The site on this tetratricopeptide (TPR_2) repeat protein from Petrotoga posed a problem of mixed chemistry. Its helices displayed leucine and tyrosine side chains among lysines and glutamates, close to the exposed backbone at the start of the chain. A binder had to cover the nonpolar surfaces without leaving polar groups short of partners.

Target sequence: MSKELAYYYNQKANTMLEKGNYLNAASYYKKAISLLPEDPMFYHNIGVCYMLSEDYEKASKFLEIALEKGIDLDETNLYLAHSLYEIEKYEDILHLKEPQDGQNKINFLIIKSKAALKSGNNEVAKKIVSHLKISGYNSQELELIEKMI

Starting minibinder, 92 residues: LTPAELQEFVDTQLSDSRTIAEESGASAEVLQRAADLVEEFGRLYQGGAPDERLERLAARAREVAADANPDMREELQQFATAMVGFVEEANS

The predicted pose of the binder on its target:
């Protein structure tokens, strides 16, 4: 199986994704996966493609596969949390590995705190809100979450 | 490339070139030049052409790309890069 052909299809898919052609992008990512099924980047990319097209069930499935295959991207965990939240799988979010730092971690913790509230885990939500405030983060969204605790 | 992979690549490139040309308003001349390059690659690669012939074909693809609208240019540049990659892969 040609690795170069797999990378070629992945690049074509990236171009289509940038242009908002999500269905064709997904089709080319699948061709890349068929040729080189152990590359976790293809699964991350098709997961992002489905997330942008708002098919959160497929997005979560492919993002989970990317993690199982060892993807080393904080964005994968963030996007998986987002997708799981949209399909109301709140408890699954509480068990995800957190991004290491930066804006990805902040965005993830906001999603996780909302998931904690939705699943009745108010103490988890309290800890996250407290952590974000001590770290200096403040936003209208964080204030709303805090009021709901 | 296996024969099945080559056939899939050629078929995909011909179909994509037609779609991109239609959507971007590319001239029939540019589309025909692109199709000719793809078919020639298929014949040369299947026939075991020397690397230099395939490399010259990639250079011709980049020349056609330079005369094309942005969407066809991007398609032809990706095609040319893929051809060089296949030659390098076959040699590794």
């Amino acid at each position: 199986m040609s690795k170069e052909l797999a990378y070629y299809y992945n690049q074509k898919a990236n171009t289509m994704l940038e242009k908002g052609n999500y269905l064709n992008a997904a089709s080319y990512y699948k061709k890349a996966i068929s040729l080189l099924p152990e590359d976790p980047m293809f699964y991350h990319n098709i997961g992002v493609c489905y997330m942008l097209s708002e098919d959160y069930e497929k997005a979560s499935k492919f993002l989970e596969i990317a993690l199982e295959k060892g993807i080393d991207l904080d964005e994968t965990n963030l996007y998986l949390a987002h997708s799981l939240y949209e399909i109301e799988k709140y408890e699954d979010i509480l068990h995800l590995k957190e991004p290491q730092d930066g804006q990805n971690k902040i965005n993830f913790l906001i999603i996780k705190s909302k998931a904690a509230l939705k699943s009745g885990n108010n103490e988890v939500a309290k800890k996250i809100v407290s952590h974000l405030k001590i770290s200096g983060y403040n936003s209208q969204e964080l204030e709303l979450i805090e009021k709901m605790i | 490339l296996t024969p099945a992979e080559l056939q899939e690549f050629v078929d995909t490139q011909l179909s994509d070139s037609r779609t991109i040309a239609e959507e971007s308003g590319a001239s029939a001349e540019v589309l025909q030049r692109a199709a000719d390059l793809v078919e020639e690659f298929g014949r040369l690669y299947q026939g075991g052409a020397p690397d230099e012939r395939l490399e010259r074909l990639a250079a011709r693809a980049r020349e056609v790309a330079a005369d094309a609208n942005p969407d066809m240019r991007e398609e032809l540049q990706q095609f040319a890069t893929a051809m060089v990659g296949f030659v390098e892969e076959a040699n590794s």

The binder faced the site with its first and fourth helices. All structures and outcomes were computed, not measured, with each replacement judged from the predicted interface. Each trial was built on, and compared with, the best design so far.

## Trial 1: Position 89

Changing binder glutamate 89 to glutamine had a large negative predicted effect. Glu89 had hydrogen-bonded to target Ser2 and to the backbone of Lys3 and Glu4, where a helix began. Such helix ends favor negative charge, which glutamine lacks. This explanation remained an inference, because the variant could not be placed reliably.

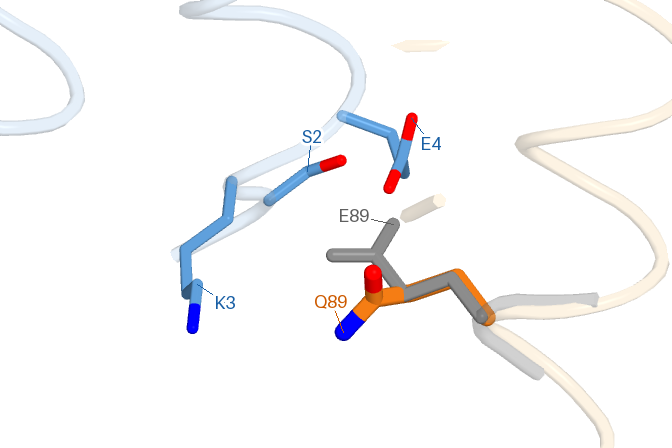
Binder glutamate 89 (gray) to glutamine (orange), with target Ser2, Lys3 and Glu4 in blue. Only one of the repeated predictions is pictured each time, with dashes for its possible hydrogen bonds; a bond that most other predictions lack is treated as absent in the text.

## Trial 2: Position 86

The modelled interaction became much weaker on changing binder phenylalanine 86 to tyrosine. Phe86 had rested against target Glu4 and Leu5. The added hydroxyl may have lacked room or a partner, although there was no dependable pose to show this.

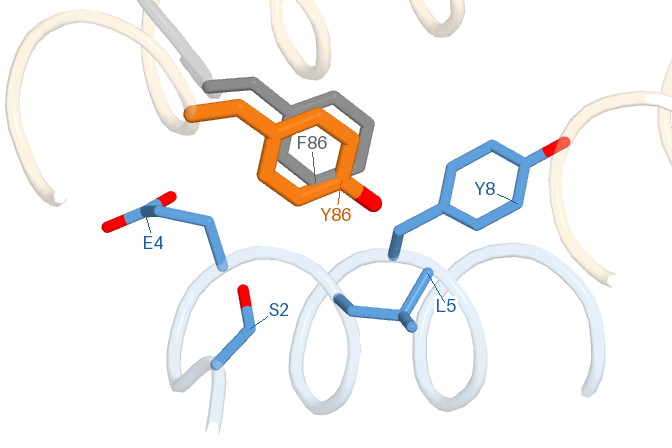
Binder phenylalanine 86 to tyrosine, with target Ser2, Glu4, Leu5 and Tyr8.

## Trial 3: Position 16

Changing binder aspartate 16 to leucine left the prediction about level, and aspartate was retained. A salt bridge to target Lys12 and a hydrogen bond to Tyr28 gave way to packing against the same residues, while binder Gln78 gained a hydrogen bond to target Lys12. Gains and losses apparently balanced.

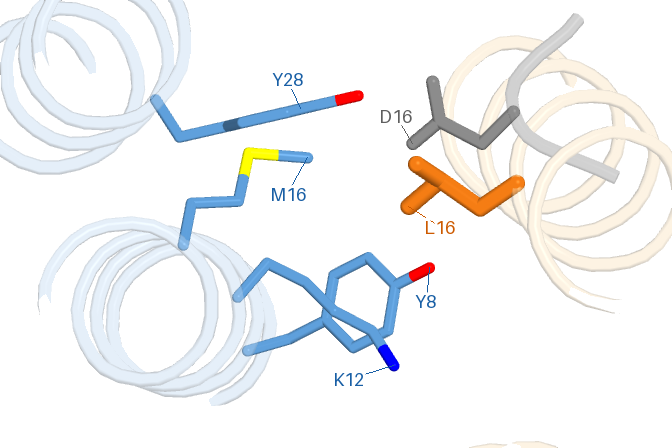
Binder aspartate 16 to leucine, with target Tyr8, Lys12, Met16 and Tyr28.

## Trial 4: Position 8

Shortening binder glutamate 8 to aspartate came out ahead in the prediction and was carried forward. The salt bridge to target Lys31 survived, and simple contact with target Tyr9 became a hydrogen bond. Binder Thr12 also met target Tyr9, and binder Glu74 gained a hydrogen bond to target Thr15. The shorter acid seemed better placed to serve both lysine and tyrosine.

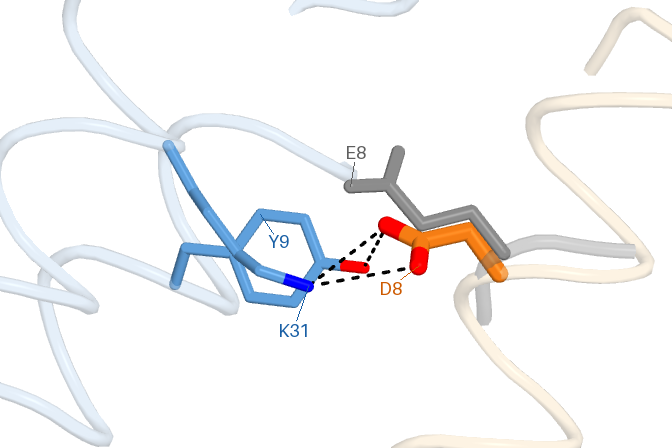
Binder glutamate 8 to aspartate, with target Tyr9 and Lys31.

## Trial 5: Position 82

Changing binder alanine 82 to isoleucine put the design far behind in the prediction. The alanine methyl had lain against target Tyr8, probably leaving too little space for a larger, branched side chain. The variant's placement was uncertain.

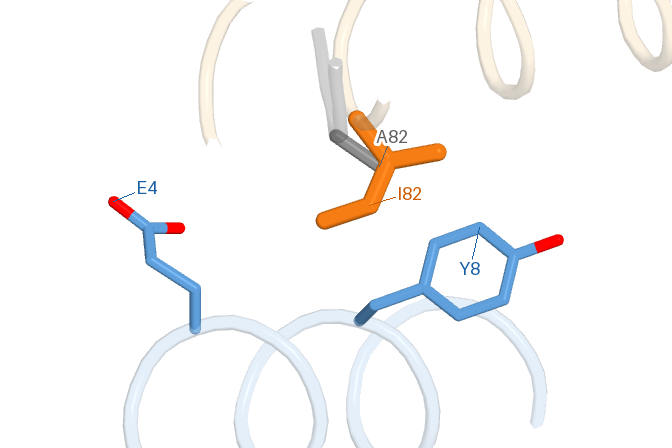
Binder alanine 82 to isoleucine, with target Glu4 and Tyr8.

## Trial 6: Position 9

The predicted effect of changing binder phenylalanine 9 to tyrosine was strongly negative. The ring still touched target Leu5 and Tyr8, but binder Glu74 and Gln78 lost their hydrogen bonds to target Thr15. Accommodating the hydroxyl may have disturbed the wider interface, outweighing any relief as Glu74 parted from the like charge of target Glu18.

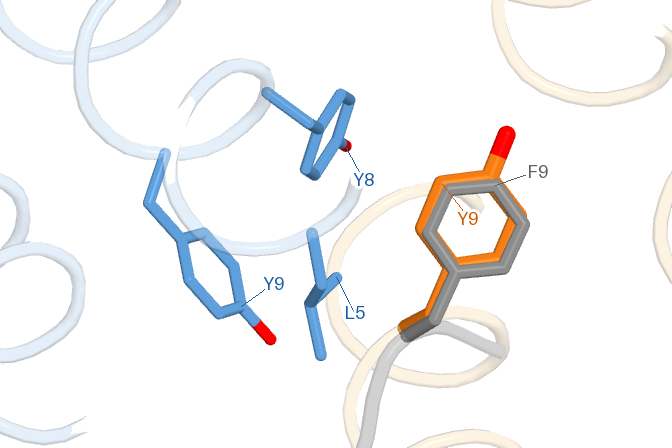
Binder phenylalanine 9 to tyrosine, with target Leu5, Tyr8 and Tyr9.

## Trial 7: Position 1

Changing binder leucine 1 to threonine made the modelled interaction much weaker. From the binder's opening loop, Leu1 had made nonpolar contact with target Leu5. The shorter, more polar threonine presumably covered that surface poorly, and no trustworthy arrangement of the complex emerged.

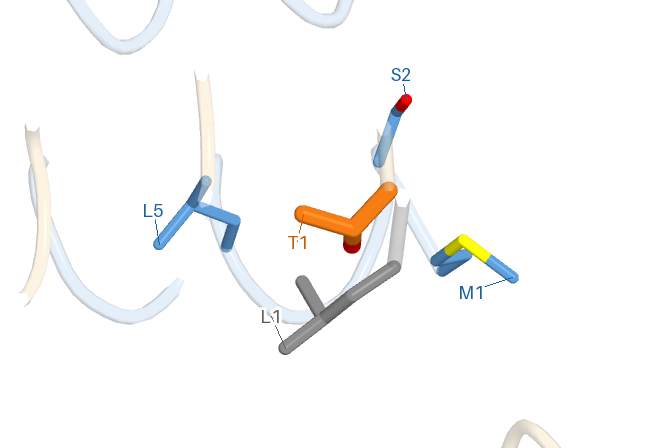
Binder leucine 1 to threonine, with target Met1, Ser2 and Leu5.

## Trial 8: Position 8

The change of binder aspartate 8 to leucine came out far behind in the prediction. Leucine could not keep the hydrogen bond to target Tyr9 or the salt bridge to Lys31. The binder shifted, bringing its Leu8 against target Lys61 and Phe62. Binder Thr12 left target Tyr9 and Tyr28, and binder Asp16 no longer lay against target Lys12. The acid had probably helped to set the binder's position.

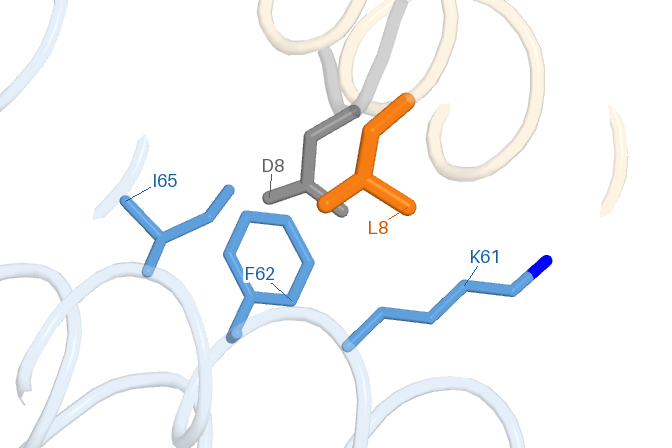
Binder aspartate 8 to leucine, with the old binder laid onto the new pose beside target Lys61, Phe62 and Ile65.

## Trial 9: Position 1

A large negative predicted effect followed the change of binder leucine 1 to histidine. The complex became too uncertain to interpret. Histidine offered more bulk than threonine, but its flat, polar ring was probably also a poor match for target Leu5.

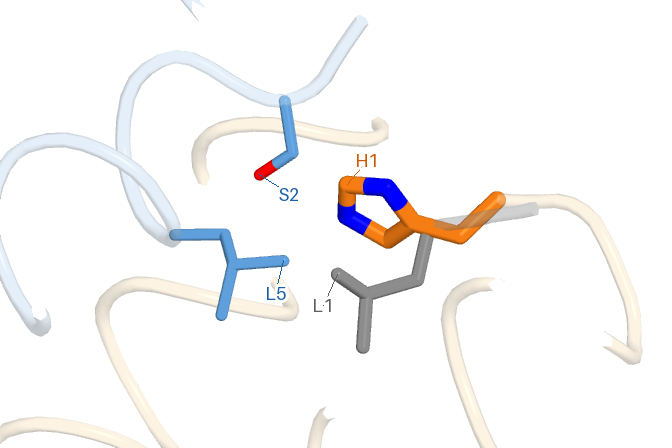
Binder leucine 1 to histidine, laid onto the earlier design's pose, with target Ser2 and Leu5.

## Trial 10: Position 89

Changing binder glutamate 89 to methionine greatly weakened the modelled interaction. Methionine had similar reach but no carboxylate to accept hydrogen bonds from target Ser2 and the adjoining backbone, and the prediction gave no reliable pose. Length alone appeared insufficient.

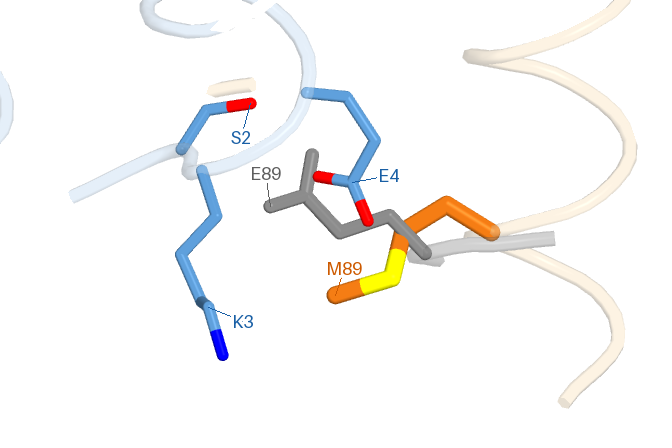
Binder glutamate 89 to methionine, with target Ser2, Lys3 and Glu4.

## Trial 11: Position 53

The predicted effect of changing binder arginine 53 to glutamate was roughly neutral, and arginine stayed. At this position on the third helix, neither side chain made lasting contact with the target, which probably explained why even a charge reversal mattered little.

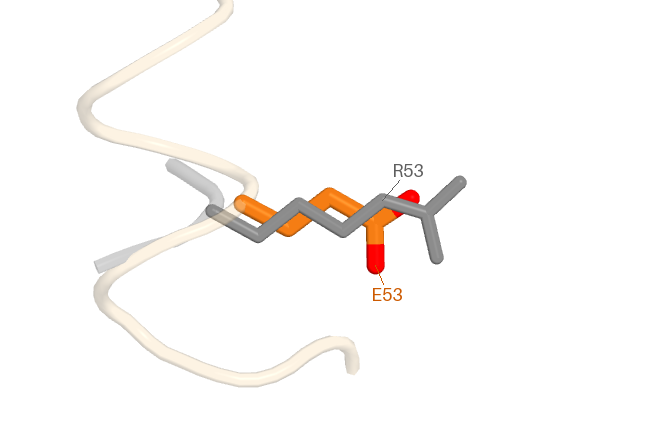
Binder arginine 53 to glutamate, with no target residue close enough to be drawn.

## Trial 12: Position 9

Enlarging binder phenylalanine 9 to tryptophan made the modelled interaction weaker. Contact with target Leu5 and Tyr8 persisted. Binder Leu1 gained contact with target Ser2, as did binder Gln13 with target Tyr8 and Lys12. On the fourth helix, however, binder Glu74 lost its hydrogen bond to target Thr15, and binder Gln78 left target Gln11. The larger ring may have favored one side of the interface at the other's expense.

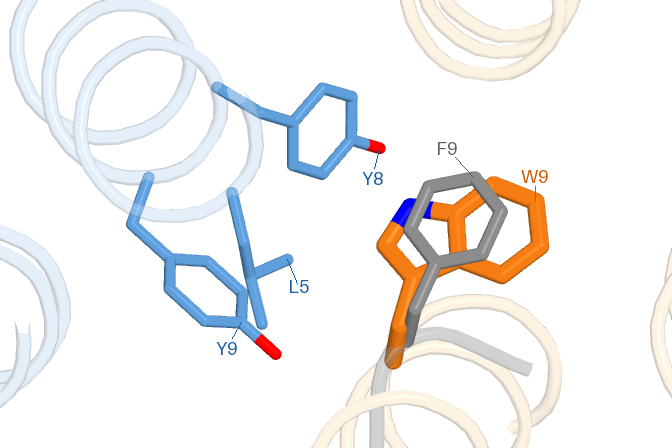
Binder phenylalanine 9 to tryptophan, with target Leu5, Tyr8 and Tyr9.

## Trial 13: Position 86

Changing binder phenylalanine 86 to leucine came out behind in the prediction. Leucine still reached target Glu4 and Leu5, but binder Asp16 lost its packing against target Lys12, and binder Glu74 its hydrogen bond to target Thr15. The smaller side chain perhaps seated the binder less well than the flat ring.

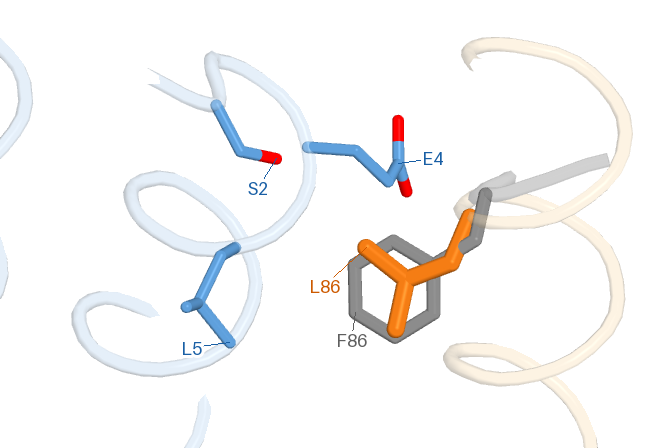
Binder phenylalanine 86 to leucine, with target Ser2, Glu4 and Leu5.

## Trial 14: Position 89

Shortening binder glutamate 89 to aspartate had a strongly negative predicted effect. The charge was preserved, yet the binder's location became uncertain. Aspartate probably fell short of target Ser2 and the backbone of Lys3 and Glu4. Together with the glutamine and methionine replacements, this suggested a need for both charge and reach.

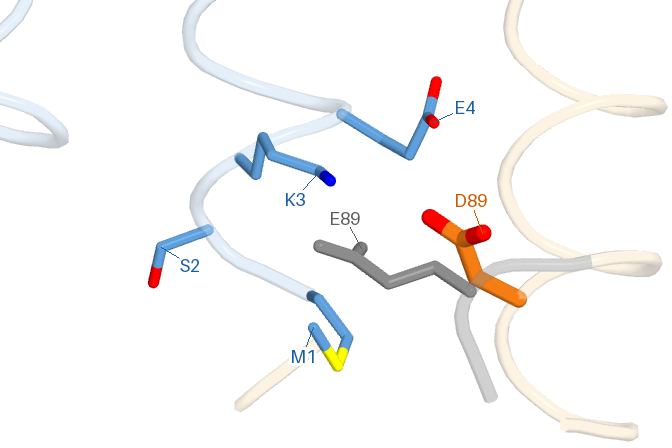
Binder glutamate 89 to aspartate, with target Met1, Ser2, Lys3 and Glu4.

## Trial 15: Position 1

The modelled interaction was far weaker after changing binder leucine 1 to glutamate. As with threonine and histidine, no well-defined complex resulted. A charged group was presumably ill suited to covering target Leu5.

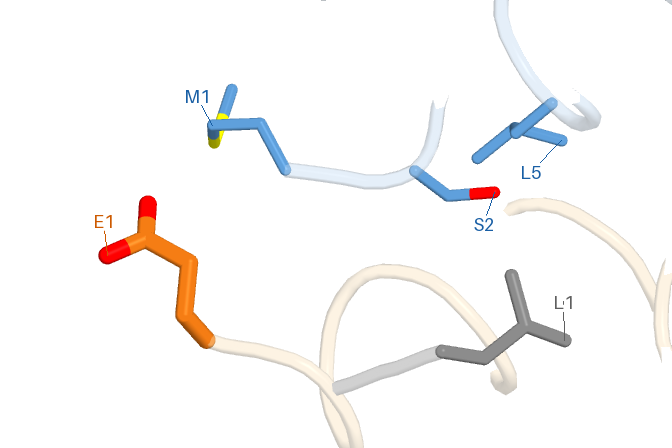
Binder leucine 1 to glutamate, laid onto the earlier design's pose, with target Met1, Ser2 and Leu5.

## Trial 16: Position 78

Changing binder glutamine 78 to isoleucine had a positive predicted effect, and it joined Asp8 in the best design so far. Isoleucine kept the contact with target Gln11 and also reached Tyr8. The hydrogen bonds from binder positions 74 and 78 to target Thr15 disappeared, so covering the aromatic ring appeared to be worth more than those bonds.

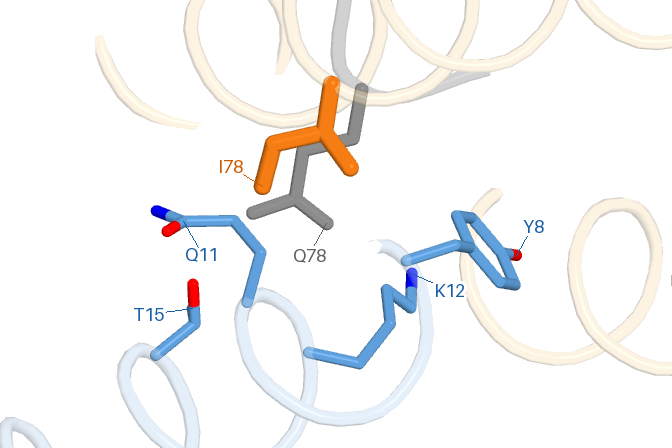
Binder glutamine 78 to isoleucine, with target Tyr8, Gln11, Lys12 and Thr15.

## Trial 17: Position 75

The modelled interaction grew stronger on changing binder glutamate 75 to aspartate, and the replacement was kept. Either acid formed a salt bridge with target Lys12, but that lysine now also hydrogen-bonded to binder Gln13 and touched binder Ile78. Binder Asp71 regained the salt bridge to target Lys19 seen in the starting design. The shorter acid may have held Lys12 where both binder helices could engage it.

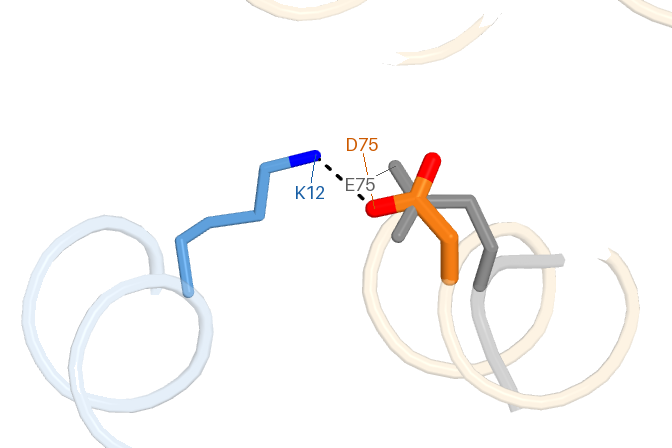
Binder glutamate 75 to aspartate, with target Lys12.

## The resulting design

The best design overall combined glutamate 8 to aspartate, glutamine 78 to isoleucine and glutamate 75 to aspartate. It came out far ahead of the start in the prediction, with a confidently modelled interface.

Final sequence: LTPAELQDFVDTQLSDSRTIAEESGASAEVLQRAADLVEEFGRLYQGGAPDERLERLAARAREVAADANPDMREDLQIFATAMVGFVEEANS

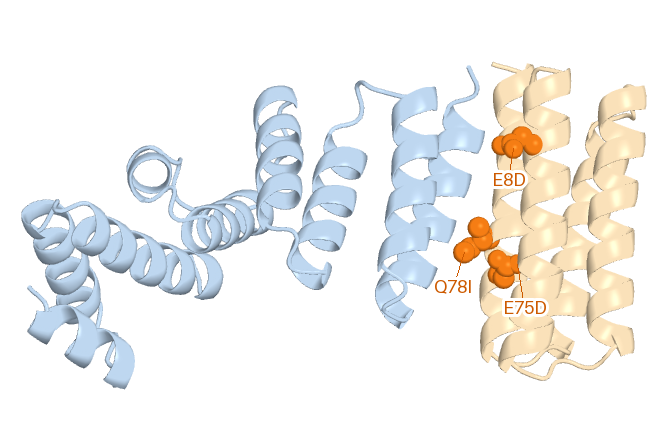
The final complex, with the target in pale blue, the binder in pale orange and the side chains that differ from the start as orange spheres.

The predictions favored a closely fitted nonpolar center around target Leu5 and Tyr8, supplied by binder Leu1, Phe9, Ile78, Ala82 and Phe86. Plain phenyl rings did best at positions 9 and 86, a small side chain at 82, and aliphatic ones at 1 and 78.

Around that center they favored acids of particular lengths: a long glutamate at binder position 89 for the start of the target helix, and short aspartates at 8, for target Tyr9 and Lys31, and at 75, for target Lys12. Binder position 16 tolerated leucine, and position 53, away from the interface, tolerated a reversed charge. The predictions argued against polar residues at binder position 1, tyrosine or tryptophan at 9, tyrosine or leucine at 86, added bulk at 82, loss of the acid at 8, and any sacrifice of charge or reach at 89.